Minibinder design against 3-dehydrosphinganine reductase

This site asks a small protein to cover greasy helix faces and pair with an exposed strand while accommodating the charged side chains around them. The target is 3-dehydrosphinganine reductase from Petrosaviidae, possibly a single domain of it, and the binder has 65 residues. All structures are models, and every gain, loss or tie in binding is computed rather than measured.

Target: MVEVNLMGTFHLIKAALPAMKQRGKETGLPASIAIMSSQAGQVGVYGYTAYSATKFGLRGLAEALQQEVIMDNIHVTLIFPPDTETPGLAQELKIRPEITNAIAASSGGMKADDVAQKALNGIKSAQFVVPCNFEGTMLSIATAGLSPQRSYLMAFNEVLGASLMRFVGLCFQWNWFSTIEKWHAKKKCK

Starting binder: QSSNEDLEIAKKLLKLLSSDKDLNPPNTTVIFDYRKKDDGEYVLIAIIFDKDTGKYRQIQIVFSQ

The predicted pose of the binder on its target:
């Protein structure tokens, strides 16, 4: 799963790049590569070890790729959706560990149409990091690191908010681990 | 947060791309190609052709399962 999906994504992008670069030269127009990650690619989630590893790996891929294509008028956009209201999510919730639901409950569901609109707006604005909801925005500030930021206003918000969001993140993390320890007092079937 | 969620989002995004006025000015033709790869990767290729200038623009959207 992880090797096939992450490395497969890299190989597809690598195969497409020569044509995108050539068309950029021929047309003088910008091009975009949008990569679908997840909030599980910004924070690890109980029961989703392989999925989170894959979605985190896409961030490293996207950051390196953006540096490599900056001179080709190619913009990389990394999208971080929350749980999205789809038939697939409904089936996933039936088998998801009970503890994972308790940890993830603060996100809530988001409609696929709304996620797509956020993604489109991010692509058109050449945003590198595209959060899809309020919790996603806070998580993006908490995990900004050295990711590209084109907006001076958003860069200012990231700098000013970093300490606060780290503190908030620690409080959530401590609560998550406490909840997990209590849950382990019960023997659970998946 | 599964590949099925990613696929549904991709379908919605493709629909939005095809109808966006900024990406589809009146004198352009949009070509979208939606493909499933052997390893479950999806590549969306949007080719925007400006009929007046003969220029092309490419947007590639890559999704993983």
């Amino acid at each position: 799963m992880v090797e096939v999906n992450l490395m497969g994504t890299f190989h597809l992008i690598k195969a497409a790049l020569p044509a995108m670069k050539q068309r950029g030269k021929e047309t003088g127009l910008p091009a975009s590569i949008a990569i679908m990650s997840s909030q599980a690619g910004q924070v690890g989630v109980y029961g989703y070890t392989a999925y989170s590893a894959t979605k985190f790996g896409l961030r490293g891929l996207a950051e390196a790729l953006q540096q490599e294509v900056i001179m080709d008028n190619i913009h990389v956009t990394l999208i971080f959706p929350p749980d999205t209201e789809t038939p697939g999510l409904a089936q996933e919730l039936k088998i998801r560990p009970e503890i994972t639901n308790a940890i993830a409950a603060s996100s809530g569901g988001m409609k696929a149409d709304d996620v797509a609109q956020k993604a489109l707006n991010g692509i058109k604005s050449a945003q590198f990091v595209v959060p899809c909801n309020f919790e996603g925005t806070m998580l993006s500030i908490a995990t900004a690191g050295l990711s590209p930021q084109r907006s001076y206003l958003m860069a200012f918000n990231e700098v000013l908010g970093a300490s606060l969001m780290r503190f908030v993140g620690l409080c959530f993390q401590w609560n998550w681990f406490s909840t997990i320890e209590k849950w382990h007092a019960k023997k659970k079937c998946k | 947060q599964s590949s099925n969620e990613d696929l549904e989002i991709a379908k919605k995004l493709l629909k939005l791309l095809s109808s966006d006025k900024d990406l589809n000015p009146p004198n352009t033709t949009v070509i979208f190609d939606y493909r499933k790869k052997d390893d479950g990767e999806y590549v969306l290729i949007a080719i925007i052709f400006d009929k007046d200038t003969g220029k092309y623009r490419q947007i590639q959207i890559v999704f993983s399962q």

Each trial mutates the working design, the best binder so far, initially the starting one.

Trial 1 is p.Glu8Asp + p.Asp39Ser + p.Glu41Asp. Helical Glu8 rests on target Thr86, loop residue Asp39 grazes target Val4, and Glu41 in strand 2 skims the target helix from Val4 to Leu12. Predicted binding versus the working design is about equivalent, so nothing is kept. Asp8 and Ser39 repeat the old contacts and Asp41 hydrogen-bonds to target Thr9, suggesting that these positions tolerate shorter polar groups.

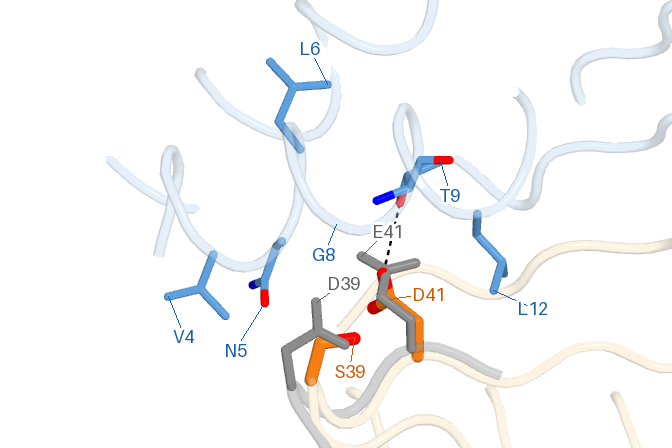
p.Glu41Asp and p.Asp39Ser near target Val4, Asn5 and Thr9, with old side chains gray, new ones orange and target residues blue. Dashes in these pictures mark polar contacts in a single prediction; the description keeps to bonds found in a majority of the models.

Trial 2 is p.Glu5Trp + p.Leu13Gln + p.Asp20Glu. In the binder's helix, Glu5 touches target Leu89 near the acidic Asp83 and Glu92, while Leu13 meets target Ala119, Leu120 and Ile123. Loop residue Asp20 forms a salt bridge with target Lys124. The mutations are predicted to leave a poorer binder and are dropped. No reliable pose emerges; putting polar glutamine against a hydrophobic patch is one possible cost.

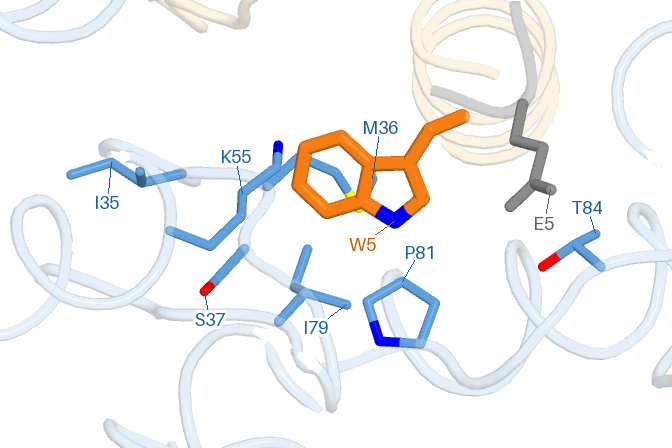
p.Glu5Trp, laid onto the earlier design's pose, near target Met36, Lys55 and Thr84.

Trial 3 is p.Leu17Glu + p.Asp22Val. Helical Leu17 lies against target Leu120, and loop residue Asp22 pairs with target Lys124. This binder is predicted to engage far less tightly than the working design and is discarded. Its placement is uncertain, but charging a hydrophobic contact and removing a salt bridge could both hurt.

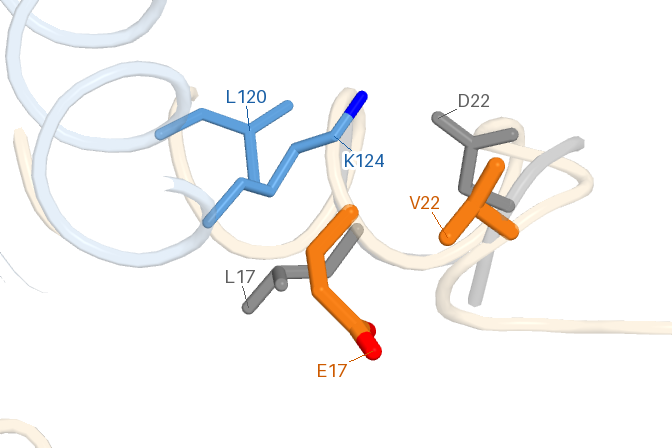
p.Leu17Glu and p.Asp22Val with target Leu120 and Lys124.

Trial 4 is p.Arg57His + p.Gln60Met + p.Phe63Gln, all in strand 3. Arg57 contacts target Leu29, Gln60 touches target Met20 and shares backbone hydrogen bonds with target Ser32 and Ala34, and Phe63 brushes target Met36. The set leaves predicted binding about as it was and is not kept. Met60 retains the backbone bonds and adds target Leu12, Ile13 and Ala16, His57 has no stable partner, and Gln63 stays marginal. Gains and losses may cancel.

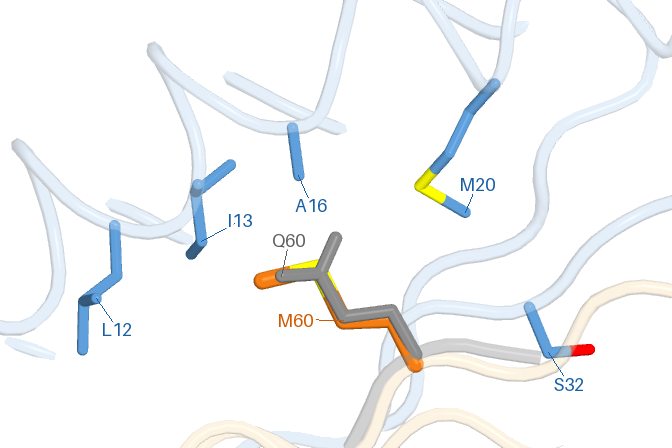
p.Gln60Met among target Leu12, Ile13, Ala16 and Met20.

Trial 5 is p.Asn4Glu + p.Val62His. Helical Asn4 only grazes target Gly88, while Val62 in strand 3 contacts target Thr9 and pairs with the backbone of target Ala34 and Met36. Predicted binding is greatly improved, and this becomes the working design. Glu4 lies against target Thr86 and Pro87 and hydrogen-bonds to the Gly88 backbone. His62 preserves the strand pairing and reaches target Leu12, Ile13 and Ile35. Both larger side chains may fill unused space, and their contributions cannot be separated.

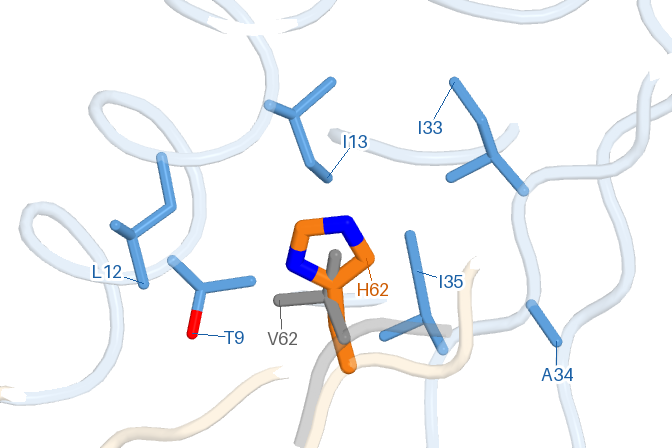
p.Val62His among target Thr9, Leu12, Ile13 and Ile35.

Trial 6 is p.Gln58His + p.Gln60Asp. Both strand 3 glutamines hydrogen-bond to the target strand through their backbones, and Gln60 also touches target Met20. Predicted binding drops sharply, so the pair is rejected. The pose shifts, and neither new residue holds a contact. Aspartate is a poor strand former and probably ill suited to the greasy surroundings that accepted methionine, though His58 may contribute.

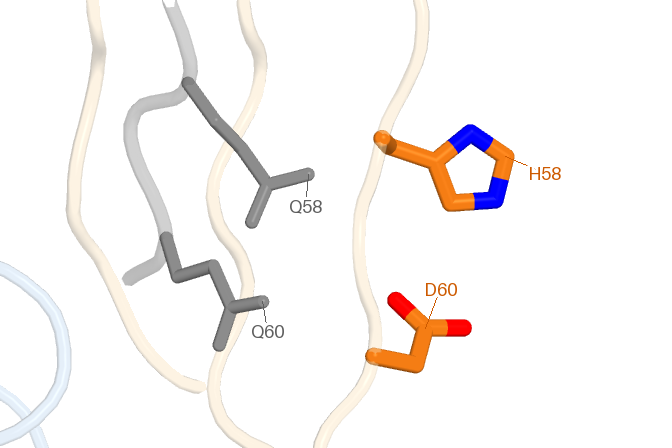
p.Gln60Asp and p.Gln58His, with the old binder laid onto the new pose and no target residue near enough to draw.

Trial 7 is p.Glu8Phe + p.Leu13Arg. Glu8 sits on target Thr86, and Leu13 now touches target Ala116. Predicted binding versus the working design is far weaker, and neither mutation stays. The model cannot place this binder with confidence. Arginine may be too long and too charged for the nonpolar surface facing position 13.

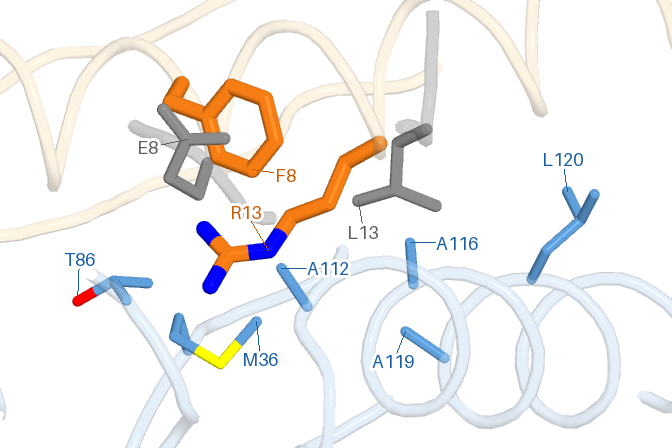
p.Leu13Arg and p.Glu8Phe near target Thr86, Ala116 and Leu120.

Trial 8 is p.Asp20Phe + p.Lys55Leu + p.Gln65Leu. Asp20 touches target Leu120 and pairs with Lys124, the binder's Lys55 in strand 3 meets target Thr27, and the backbone of terminal Gln65 hydrogen-bonds to target Asn5. The result is predicted to be a much poorer binder and is set aside. There is no dependable pose, but phenylalanine cannot form the salt bridge, which may explain part of the loss.

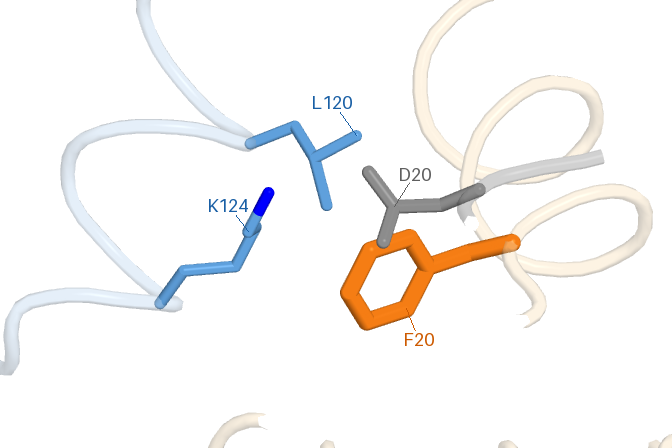
p.Asp20Phe with target Leu120 and Lys124.

Trial 9 is p.Leu16Ala + p.Glu41Thr. Helical Leu16 contacts target Ala116 and Gln117, while Glu41 lies on target Asn5 and Gly8 and hydrogen-bonds to the Asn5 backbone. This binder is predicted to engage more tightly and becomes the working design. Ala16 only skims the target, and Thr41 keeps the packing without the hydrogen bond. The contacts do not explain the gain, though alanine generally suits helices and threonine suits strands.

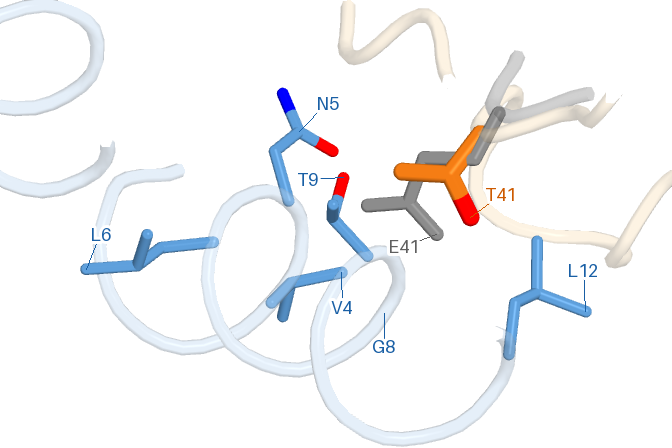
p.Glu41Thr beside target Asn5 and Gly8.

Trial 10 is p.Glu5Leu + p.Lys55Arg. Glu5, still near the target's acids, now touches target Thr84 and Thr86 and hydrogen-bonds to the Thr84 backbone. The binder's Lys55 rests on target Thr27. The pair reduces predicted binding and is dropped. Arg55 adds target Leu29 and a hydrogen bond to the Thr27 backbone, but Leu5 finds no lasting contact and neighboring Glu4 loses its bond to target Gly88. Anchoring this end of the helix may matter more than relieving charge repulsion.

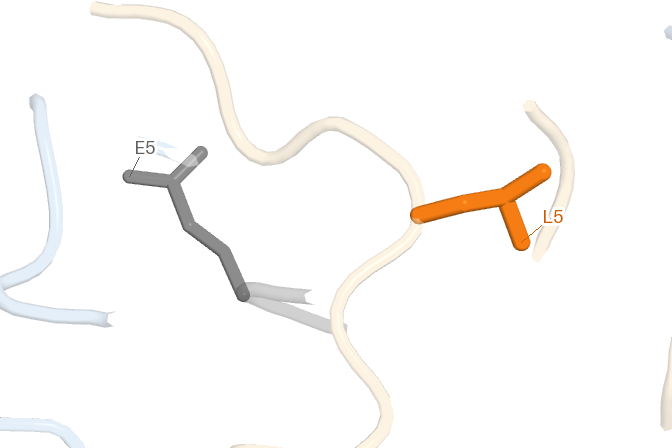
p.Glu5Leu, with the old binder laid onto the new pose and no target residue within drawing range.

Trial 11 is p.Glu5Thr + p.Leu13Tyr, replacing the side chains that meet target Thr84 and Ala116, respectively. Predicted binding is greatly reduced, and the working design stands. No trustworthy pose results. Threonine may be too short to replace glutamate's hydrogen bond, and tyrosine too bulky for leucine's place.

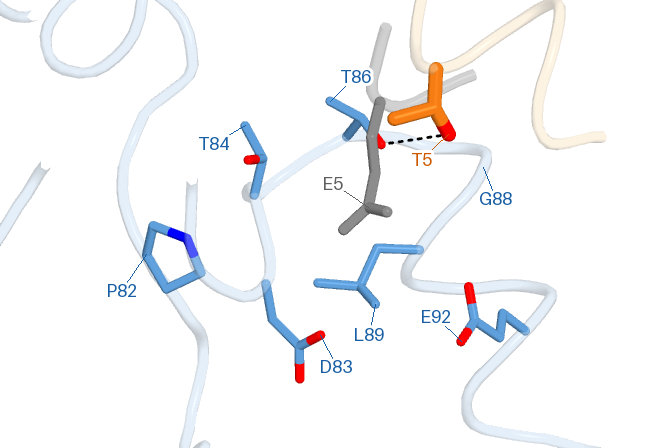
p.Glu5Thr near target Asp83, Thr84, Thr86 and Glu92.

Trial 12 is p.Glu8Gln + p.Leu17Ser. Glu8 contacts target Thr86, and Leu17 covers target Leu120. Predicted binding falls steeply, so both are discarded. The pose is unresolved, but as in trial 3, a polar residue at 17 plausibly gives up useful hydrophobic packing. An effect of Gln8 cannot be excluded.

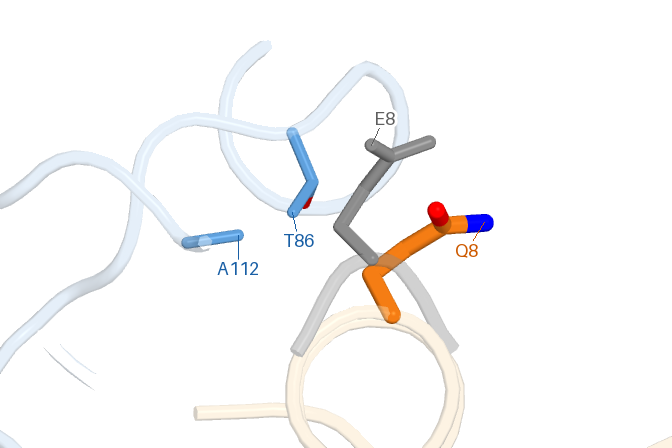
p.Glu8Gln with target Thr86 and Ala112.

Trial 13 is p.Ile9Phe + p.Gln65Ser. Helical Ile9 nestles among target Pro81, Thr84 and Val115, and the Gln65 backbone bonds to target Asn5. Predicted binding versus the working design is weaker, and the pair is not kept. Ser65 preserves its bond, while Phe9 touches target Met36 and Val115. Binder Glu4 and Glu5 lose their hydrogen bonds to the target backbone, suggesting that the ring nudges the helix out of place.

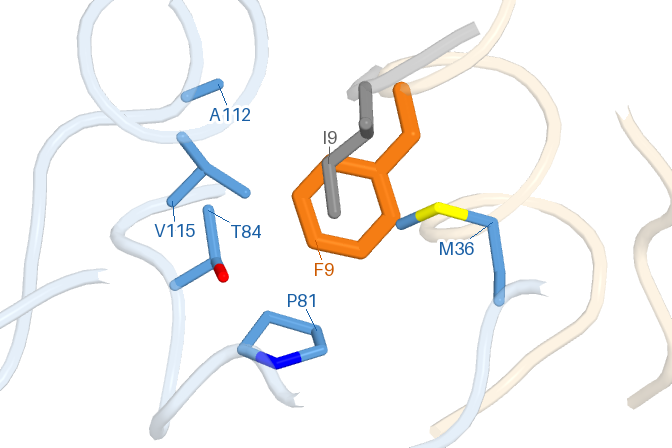
p.Ile9Phe among target Met36, Pro81, Thr84 and Val115.

Trial 14 is p.Asp20Asn + p.Ser64Gln. Asp20 pairs with target Lys124, and Ser64 in the binder's tail hydrogen-bonds to target Lys55. The mutations are predicted to leave a far poorer binder and are rejected. The pose moves: Asn20 still touches target Leu120 and Lys124 but lacks the salt bridge, and Gln64 has no steady partner. Losing either lysine interaction could be responsible.

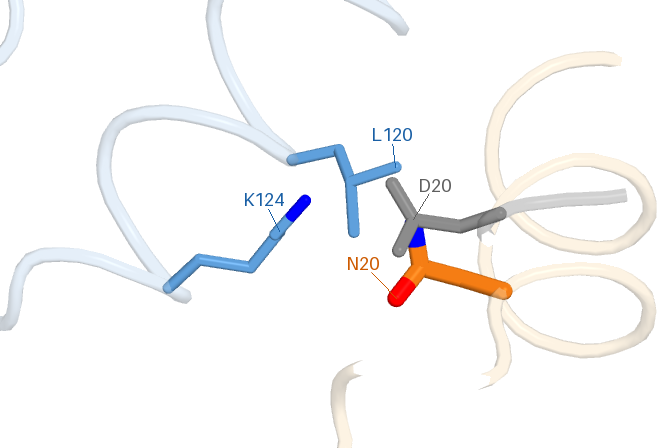
p.Asp20Asn beside target Leu120 and Lys124.

Trial 15 is p.Leu17Ile + p.Lys37Glu + p.Tyr42Phe. Leu17 lies on target Leu120, Lys37 in strand 1 touches target Gly8 and Leu12 and hydrogen-bonds to His11, and Tyr42 in strand 2 brushes target Leu12. This binder is predicted to engage more tightly and becomes the working design. Ile17 stays on Leu120, now joined by binder Leu23. Glu37 retains only the Leu12 contact, and Phe42 remains peripheral. Better packing around target Leu120 may help, but no mutation is tested alone.

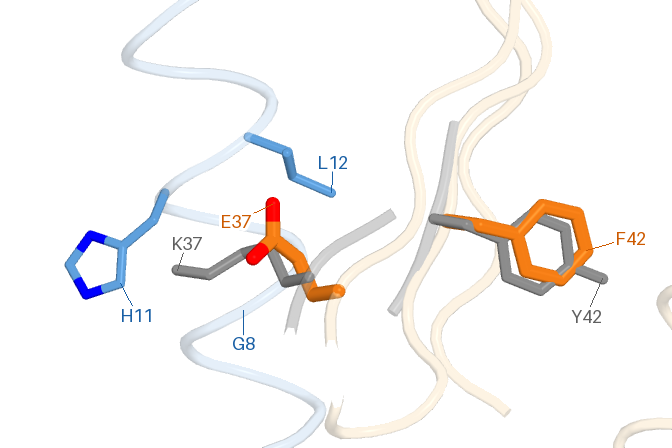
p.Lys37Glu and p.Tyr42Phe near target Gly8, His11 and Leu12.

The best design overall combines the mutations of trials 5, 9 and 15. It has a confidently modelled interface and is predicted to bind far better than the starting binder.

Final binder: QSSEEDLEIAKKLLKAISSDKDLNPPNTTVIFDYRKEDDGTFVLIAIIFDKDTGKYRQIQIHFSQ

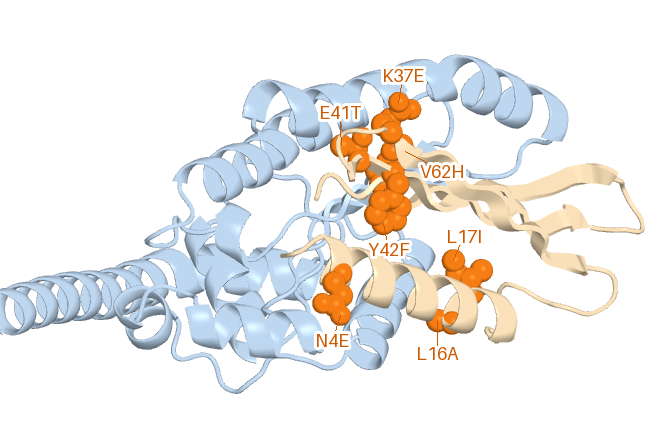
The final complex, with the target pale blue, the binder pale orange and side chains that differ from the start as orange spheres.

For this target, the predictions favor a binder whose strand pairs with target Ser32, Ala34 and Met36 through positions 58, 60 and 62, with glutamine or methionine at 60 and histidine at 62. Along the helix, they favor glutamates at 4 and 5 bonding to the backbone of target Gly88 and Thr84, and aliphatic side chains at 9, 13 and 17 against target Val115, Ala116 and Leu120. Aspartates at 20 and 22 pair with target Lys124, serine at 64 meets target Lys55, and alanine at 16 and threonine at 41 suffice.

The predictions disfavor aromatic bulk at binder positions 9 and 13, polar or charged groups at 13 and 17, aspartate at 60, and replacing the acids at 5, 20 and 22. Because mutations are always tested in groups, each single-position preference remains an inference.